# Reading a Nanobody Interface on TssJ, One Mutation at a Time

Let us begin with a glutamate. It sits in a loop of the target, and a nanobody reaches it not with its hypervariable loops but with its framework: an arginine pairs with its charge, while a tyrosine and a tryptophan pack against it. The target is TssJ from Aliamphritea, a lipoprotein of the type VI secretion system, which many bacteria use to inject toxins into neighboring cells.

Target sequence: MRALWVSLLALMLVACSSSTPQETPPPVSRVLHINTAGQLNPYGGENAHPVVLRLYQLTEAGTFRNAAFLDLYQNDQQVLASSLVDTLYLDPVLPATEQQISIDVHFRSRYLAVLAEFSEYENAVSRALLKLDEDNEDQEFRIEVAGLRVSLGIQPEKSWWQTIF

Starting nanobody: QVKLQQSGGGLVQPGGSLRLSCAASESISNVLFMGWYRQAPGNQRELVATILNSGTTWYADSVKGRFTISRDNAKNTVYLQMNNLEPGDTAVYYCNLGKRYGSSSGGDYWGQGTQVTVSS

Here is the predicted structure of the unmutated complex.
């Protein structure tokens, strides 16, 4: 009986020693390119409107992918909930422009996501996702917005001949 | 609901100037953007100029250097100064305002339209 009690105490002591928190790496600054077409967010026969973009950093993609557009539009913080690492509400983007911004990518983030607030959202591709992994950690991001479609991917690197010539 | 009331416009000779005004029924200090569109007969409505809440401006190539967009937050008004007008600038001009979601008046709003006619 005494040996069983000592063994139980030893197991409890081992369990108590496992609580050391892991140091969290700081966010990493990354470059995001944003390019727009001349036809952008058309509405009721107009050829272009400004469009608002939202940028999310997520721990998983399913919640964002499966949410209704209006739920994200009206209540993105509650809808995305524990999947949400960071939210950036960008200035409206304008037709036929190129820009780049710096974003802080947090260590917990597994996905970068974009929501475009298209006026005719029922007929639009208003969201895109990009998985963050080791293969792209040295690369820059690219958002393309054209018509009623947004896309998100990796910025193509210039080839050596484009850089020289 | 945000109401946009336009004023200005009219008939002008080539080389002349006009200033369009668009007054909002609510504060414009928190809007995302305001802008001007135009529609000539037989054409699509086209974006002419935009001003963001940041103060960044954008102009269509056809009006760069001739048109200037500005805003007066105290008067809740956006302006389009149109200089060196050409017959090709003849159109109905519409002002437009975009607001962030999170209020009962969120969304995209339009003025009633103002005719500009450039004729010799």
């Amino acid at each position: 009986m005494r040996a069983l009690w000592v063994s139980l105490l030893a197991l409890m002591l081992v369990a108590c020693s496992s609580s050391t928190p892991q140091e969290t790496p700081p966010p990493v600054s990354r470059v995001l390119h944003i390019n727009t077409a001349g036809q952008l967010n058309p509405y009721g026969g107009e050829n272009a409107h400004p469009v608002v973009l939202r940028l999310y950093q997520l721990t998983e993609a399913g919640t964002f992918r499966n949410a209704a557009f209006l739920d994200l539009y009206q209540n993105d913080q509650q809808v995305l909930a524990s999947s949400l690492v960071d939210t950036l509400y960008l200035d409206p983007v304008l037709p036929a422009t190129e820009q780049q911004i710096s974003i802080d990518v947090h260590f917990r983030s597994r996905y970068l996501a974009v929501l475009a607030e298209f006026s005719e959202y029922e007929n639009a591709v208003s969201r895109a996702l990009l998985k963050l992994d080791e293969d792209n950690e040295d690369q820059e991001f690219r958002i393309e917005v054209a018509g009623l479609r947004v896309s998100l991917g990796i910025q193509p690197e210039k080839s050596w001949w484009q850089t020289i010539f | 609901q945000v109401k946009l009331q336009q004023s200005g416009g009219g008939l002008v000779q080539p080389g002349g100037s006009l200033r369009l005004s668009c007054a909002a029924s609510e504060s414009i200090s928190n809007v995302l953007f305001m802008g001007w569109y135009r529609q000539a007969p037989g054409n699509q409505r086209e974006l002419v100029a935009t001003i963001l809440n940041s103060g960044t401006t954008w102009y269509a190539d056809s009006v760069k250097g001739r048109f200037t967009i500005s805003r007066d937050n105290a008067k809740n008004t956006v302006y389009l100064q149109m200089n060196n007008l050409e017959p090709g600038d003849t159109a109905v001009y519409y002002c437009n305002l975009g607001k962030r979601y999170g209020s009962s008046s969120g969304g995209d709003y339009w003025g009633q339209g103002t005719q500009v006619t450039v004729s010799s």

That glutamate is target Glu46, and the binder residues around it are Arg45, Tyr37 and Trp110. Beside it lay a largely nonpolar stretch of target loop, Pro92, Leu94 and Pro95, covered by binder Leu52, Trp58, Thr50 and Leu47. Phe33, in CDR1, packed on target Pro50 and Pro92. In CDR3, Arg100 formed a salt bridge with target Glu117, and Tyr101 packed on target Tyr73.

All of this, structures and verdicts alike, came out of computation; nobody measured binding. Each design was compared with the best one so far, which I will call the parent.

## 1. Trp58→Val

The Trp58→Val variant was a drop: it was predicted to bind the target far worse, and the parent stayed. Trp58, in CDR2, had packed on target Leu94 and Pro95, and its side chain had hydrogen-bonded to the backbone of Pro95. With valine, the model found no placement it could trust, so there were no new contacts to compare. A likely reason is that valine is much smaller and has no polar group with which to replace that hydrogen bond.

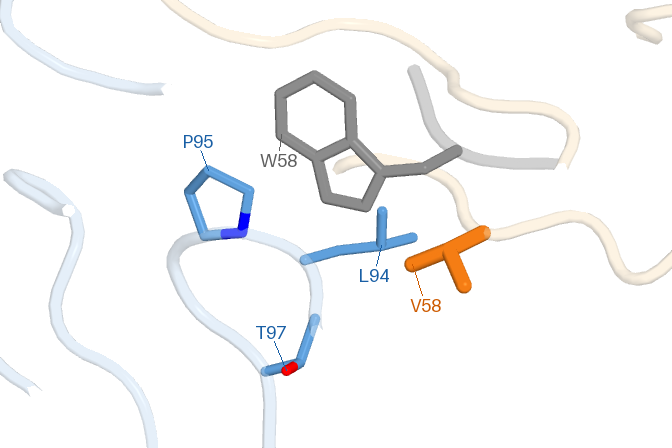
Close-up of Trp58→Val, with the old side chain in gray, the new one in orange and target residues Leu94, Pro95 and Thr97 in blue. Dashes in these pictures mark polar contacts in a single prediction; a bond that most other predictions lack is treated as absent in the text.

## 2. Leu52→Met

With Leu52→Met, the variant's engagement with the target was predicted to fade badly, and the parent was kept. Leu52, also in CDR2, had rested on target Pro92 and Leu94. Methionine is nonpolar too, yet the binding pose dissolved into uncertainty. Greasiness alone was apparently not enough here; the contacts do not say what else was missing.

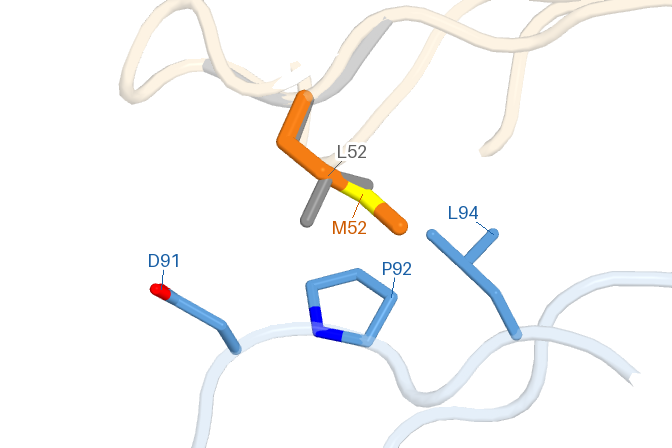
Close-up of Leu52→Met, the variant laid onto the earlier design's pose, with target residues Asp91, Pro92 and Leu94.

## 3. Phe33→Val

The computed outcome of Phe33→Val for engagement of the target was a large loss, so the parent stood. Phe33 had packed on target Pro50 and Pro92 from CDR1. Once valine took its place, the model no longer committed to a docked arrangement. My inference is that valine, small and without an aromatic ring, offered too little surface to the two prolines.

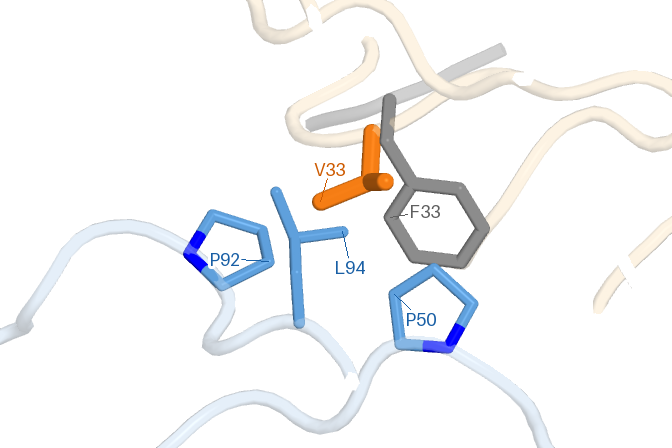
Close-up of Phe33→Val, the variant laid onto the earlier design's pose, with target residues Pro50, Pro92 and Leu94.

## 4. Arg100→Thr

Variant Arg100→Thr behaved, in the prediction, as a badly compromised binder, and the parent was retained. Arg100 in CDR3 had formed a salt bridge with target Glu117, although it also sat near target Arg54, a like charge. Threonine relieved that repulsion but gave up the salt bridge, and no dependable pose emerged. The loss of the positive charge opposite Glu117 probably mattered more than the relief.

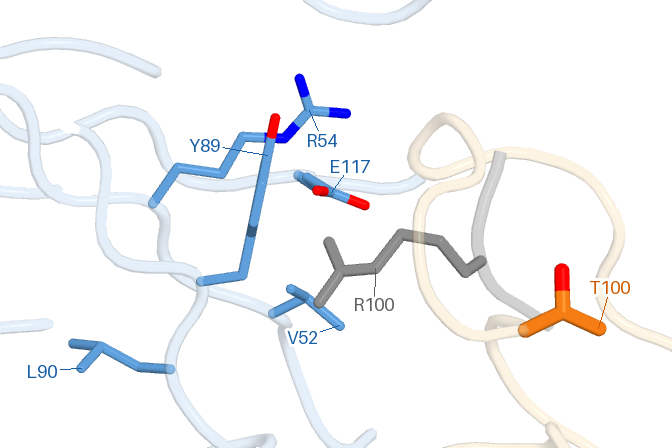
Close-up of Arg100→Thr, the variant laid onto the earlier design's pose, with target residues Val52, Arg54, Tyr89, Leu90 and Glu117.

## 5. Leu52→Val

We return to CDR2 for the Leu52→Val variant of this binder. Predicted verdict: a severely impaired binder, with the parent unchanged. Leucine's packing on target Pro92 and Leu94 was again the interaction at stake, and again the model gave no trustworthy pose. Valine is nonpolar but shorter than leucine, so it may have failed to fill the same space.

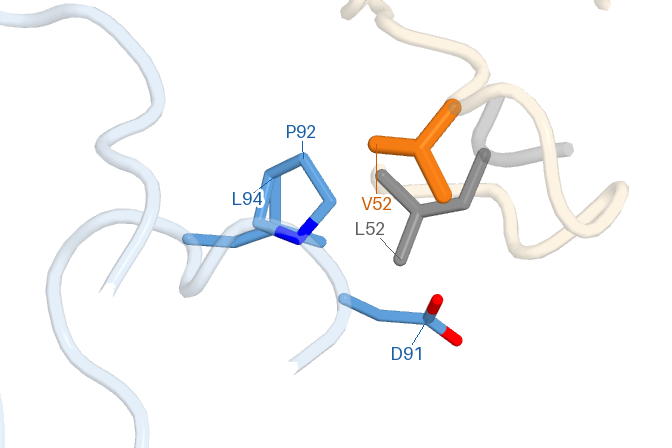
Close-up of Leu52→Val, with target residues Asp91, Pro92 and Leu94.

## 6. Leu52→Trp

The Leu52→Trp form of the binder was predicted to grip the target far less tightly, and the parent remained in place. Here the same position received a much larger side chain. The contacts of Leu52 with Pro92 and Leu94 could not be followed into the variant, because its placement was too uncertain to read. Tryptophan's bulk was plausibly more than this spot could accommodate.

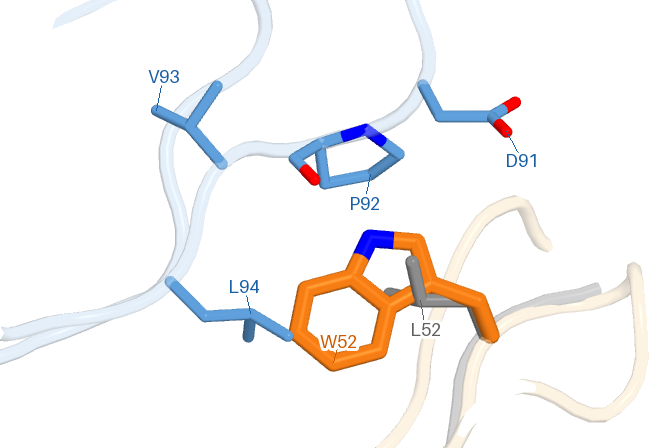
Close-up of Leu52→Trp, the variant laid onto the earlier design's pose, with target residues Asp91, Pro92, Val93 and Leu94.

## 7. Phe33→Tyr

The Phe33→Tyr variant was a keeper: it was predicted to bind the target better, and it became the new parent. The aromatic ring was retained and a hydroxyl added. Curiously, the modelled contacts did not grow. Phe33 had packed on target Pro50 and Pro92, whereas Tyr33 was listed against Pro50 only. The contacts therefore do not explain the gain.

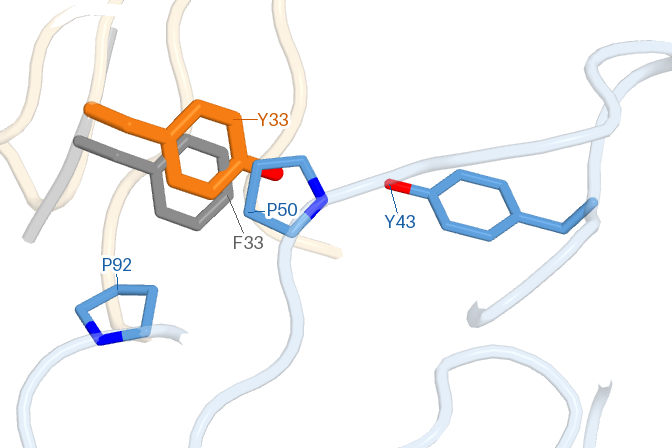
Close-up of Phe33→Tyr, with target residues Tyr43, Pro50 and Pro92.

## 8. Trp58→Phe

On the Tyr33 parent, Trp58→Phe came next, and the variant's engagement with the target was predicted to fade sharply. The parent did not change. Trp58 still packed on target Leu94 and Pro95 and hydrogen-bonded to the Pro95 backbone. Phenylalanine is aromatic, but its side chain cannot form a hydrogen bond of that kind, which may be why the model lost confidence in the pose.

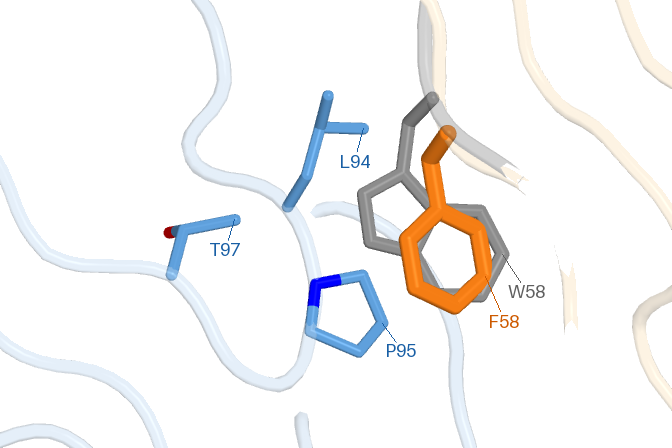
Close-up of Trp58→Phe, with target residues Leu94, Pro95 and Thr97.

## 9. Ser103→Ile

The predicted outcome of Ser103→Ile for engagement of the target was an improvement, and this design became the parent. Ser103, in CDR3, had made only glancing contact with target Gln74. Ile103 packed on Phe69, Tyr73, Glu117, Ser119 and Tyr121 of the target, and its backbone hydrogen-bonded to Tyr73. The backbone of neighboring Gly102 gained a hydrogen bond to Tyr73 as well. The likeliest reading is that a larger, nonpolar side chain suited a patch containing Phe69 and two tyrosines better than a small polar one.

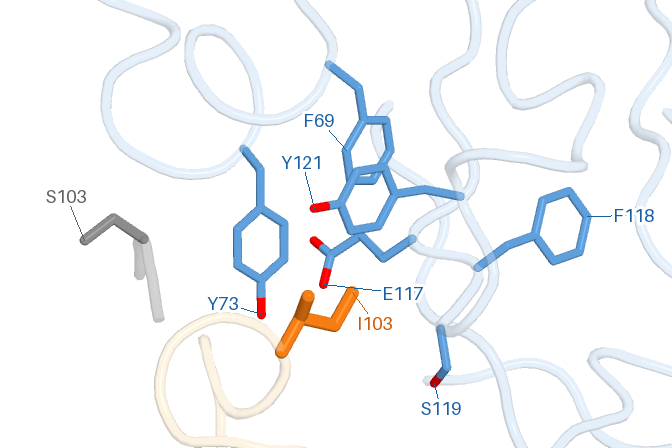
Close-up of Ser103→Ile, the old binder laid onto the new pose, with target residues Phe69, Tyr73, Glu117, Phe118, Ser119 and Tyr121.

## 10. Trp58→Phe

The same mutation was then made in the parent carrying Tyr33 and Ile103. Variant Trp58→Phe behaved as a strongly compromised binder in the prediction, and the parent held. This time there was a pose to examine. Phe58 kept the packing on target Leu94 and Pro95, but the hydrogen bond to the Pro95 backbone was gone. Since the packing partners were unchanged, that missing bond is the natural suspect.

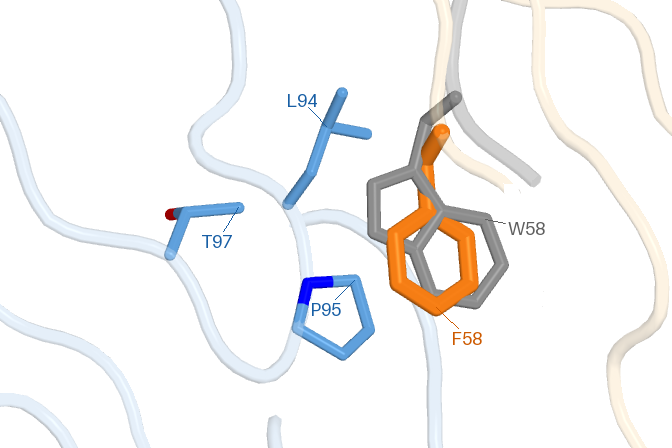
Close-up of Trp58→Phe, with target residues Leu94, Pro95 and Thr97.

## 11. Ser104→Gly

Next door to Ile103, we have the Ser104→Gly variant. Predicted verdict: an equivalent binder, and the parent was kept. Ser104 had only brushed target Gln74; Gly104 only brushed target Ser119. With so little resting on this side chain either way, removing it probably cost little.

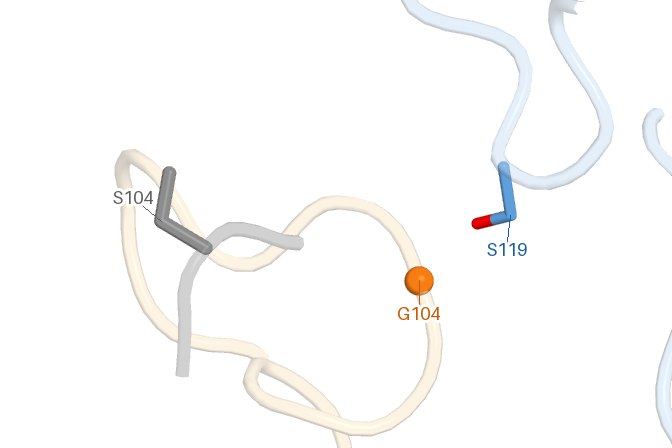
Close-up of Ser104→Gly, the old binder laid onto the new pose, with target residue Ser119.

## 12. Leu52→Ile

The Leu52→Ile form of the binder was predicted to grip the target far less tightly, leaving the parent as it was. Isoleucine has the same atoms as leucine, arranged with a different branch point. It kept the packing on target Pro92 and Leu94 and even added Asp91. On contacts alone it should have held its own, so they do not account for the result.

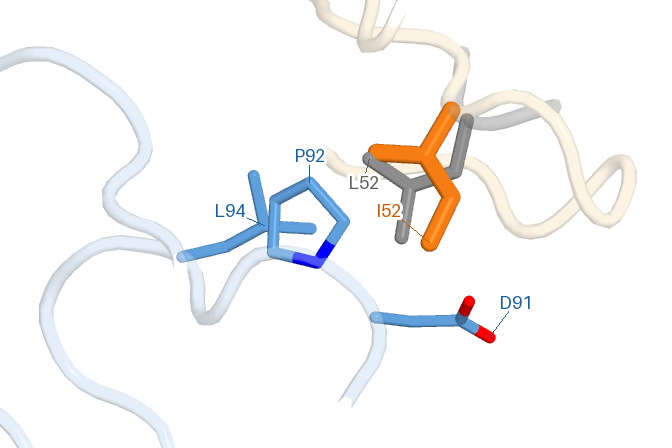
Close-up of Leu52→Ile, with target residues Asp91, Pro92 and Leu94.

## 13. Tyr33→Trp

The Tyr33→Trp variant meant no gain and no loss in predicted binding, and the parent stayed. In the current parent, Tyr33 packed on both target Pro50 and Pro92, and Trp33 packed on the same pair. One aromatic ring system seems to have substituted for another, which also suggests that tyrosine's hydroxyl was not essential here.

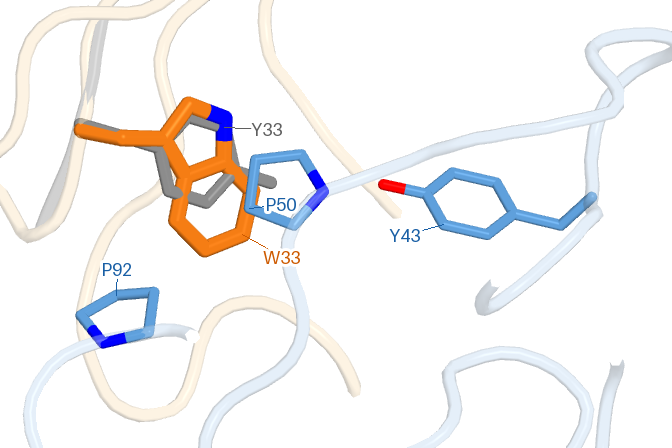
Close-up of Tyr33→Trp, with target residues Tyr43, Pro50 and Pro92.

## 14. Asp108→His

With Asp108→His, engagement with the target was predicted to fade heavily, and the parent was retained. Asp108, late in CDR3, had hydrogen-bonded to target Tyr43. His108 kept that bond, added one to target Ser119 and packed on Tyr43. Elsewhere, though, the backbone hydrogen bonds from Gly102 and Ile103 to target Tyr73 disappeared. Perhaps the larger histidine shifted the loop, so that local gains were paid for farther along it.

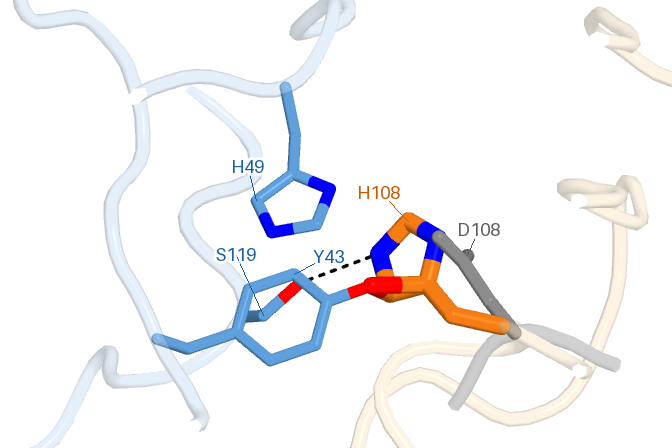
Close-up of Asp108→His, with target residues Tyr43, His49 and Ser119.

## 15. Leu32→Tyr

The computed outcome of Leu32→Tyr for engagement of the target was a large loss, so the parent went forward unchanged. Leu32, in CDR1, had packed on target Pro92. Tyr32 kept that contact and reached target Val52 too, but the framework hydrogen bond from the Gln44 side chain to the Gly45 backbone was lost. A bulkier, more polar side chain may have disturbed the fit, though one lost bond hardly explains so large a drop.

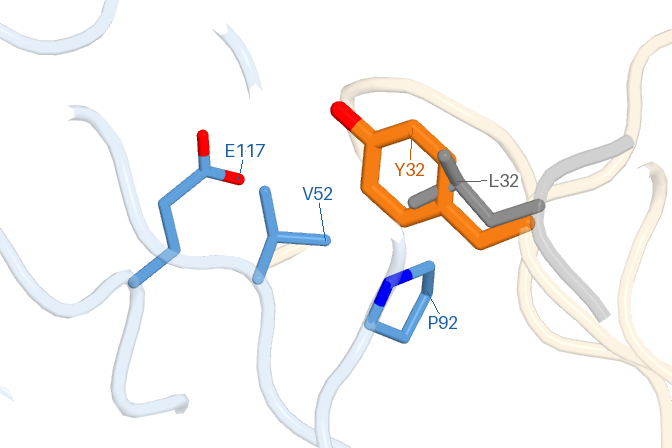
Close-up of Leu32→Tyr, with target residues Val52, Pro92 and Glu117.

## 16. Tyr33→Asn

Variant Tyr33→Asn behaved, by prediction, as a severely compromised binder, and the parent was kept. Tyr33's packing on target Pro50 and Pro92 was replaced by nothing the model could place reliably. Asparagine is small, polar and has no ring, presumably a poor match for two prolines.

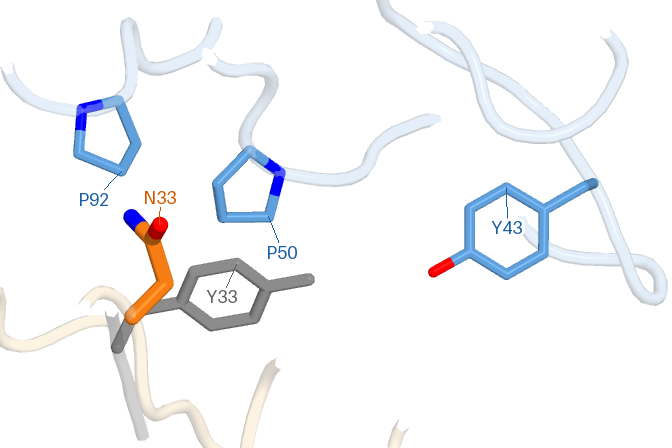
Close-up of Tyr33→Asn, the variant laid onto the earlier design's pose, with target residues Tyr43, Pro50 and Pro92.

## 17. Leu32→Asp

Now the Leu32→Asp variant. Predicted verdict: a badly impaired binder, with the parent unchanged. Leucine's packing on target Pro92 shrank to a marginal touch. In CDR3, Tyr101 no longer packed on target Tyr73, and Ile103 lost its contact with target Glu117. A charged side chain was probably ill suited to a place where a nonpolar one had met a proline.

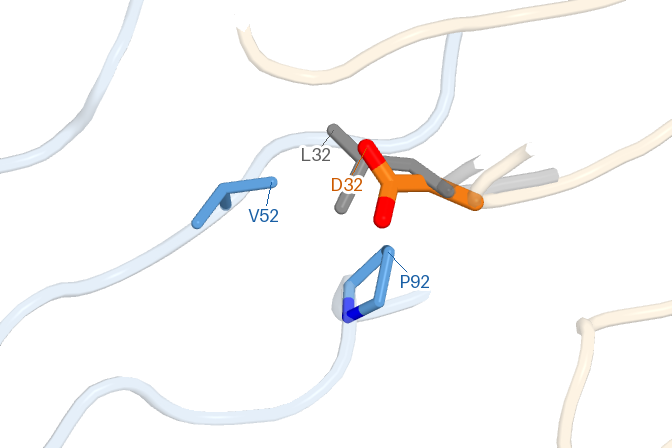
Close-up of Leu32→Asp, with target residues Val52 and Pro92.

## The design that emerged

The overall best was the parent carrying Phe33→Tyr and Ser103→Ile, predicted to bind far better than the starting nanobody.

Final nanobody: QVKLQQSGGGLVQPGGSLRLSCAASESISNVLYMGWYRQAPGNQRELVATILNSGTTWYADSVKGRFTISRDNAKNTVYLQMNNLEPGDTAVYYCNLGKRYGISSGGDYWGQGTQVTVSS

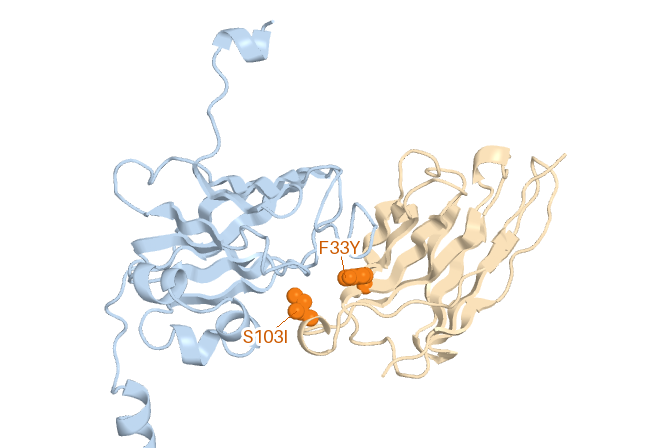
The whole final complex, target in pale blue and binder in pale orange, with the side chains that differ from the start shown as orange spheres.

## What this target wants from a binder

The predictions favor an aromatic side chain at binder position 33, facing target Pro50 and Pro92. Tyrosine did better than phenylalanine, tryptophan matched tyrosine, and valine and asparagine both fell far behind.

Against target Pro92, Leu94 and Pro95, they favor leaving CDR2 alone. Position 58 wants tryptophan, which combines packing with a hydrogen bond to the Pro95 backbone; phenylalanine and valine both failed. Position 52 wants leucine specifically: methionine, valine, isoleucine and tryptophan all did far worse, for reasons the contacts only partly reveal. Position 32 also favored leucine over tyrosine or aspartate.

In CDR3, a nonpolar side chain at position 103 is favored against target Phe69, Tyr73 and Tyr121, although isoleucine was the only replacement for serine examined. Position 100 favors arginine, opposite target Glu117, over threonine. Position 108 favors aspartate, near target Tyr43, over histidine. Position 104 seems tolerant, at least of serine and glycine. The framework contacts with target Glu46 were never altered directly, so their importance remains an expectation drawn from the modelled structure.

What to avoid, then, is trimming the aromatic residues at 33 and 58, placing charge at 32, or assuming that a similar nonpolar residue can stand in for Leu52. And a longer list of contacts is no guarantee: histidine at 108, isoleucine at 52 and tyrosine at 32 each gained some, and each was still predicted to bind far worse.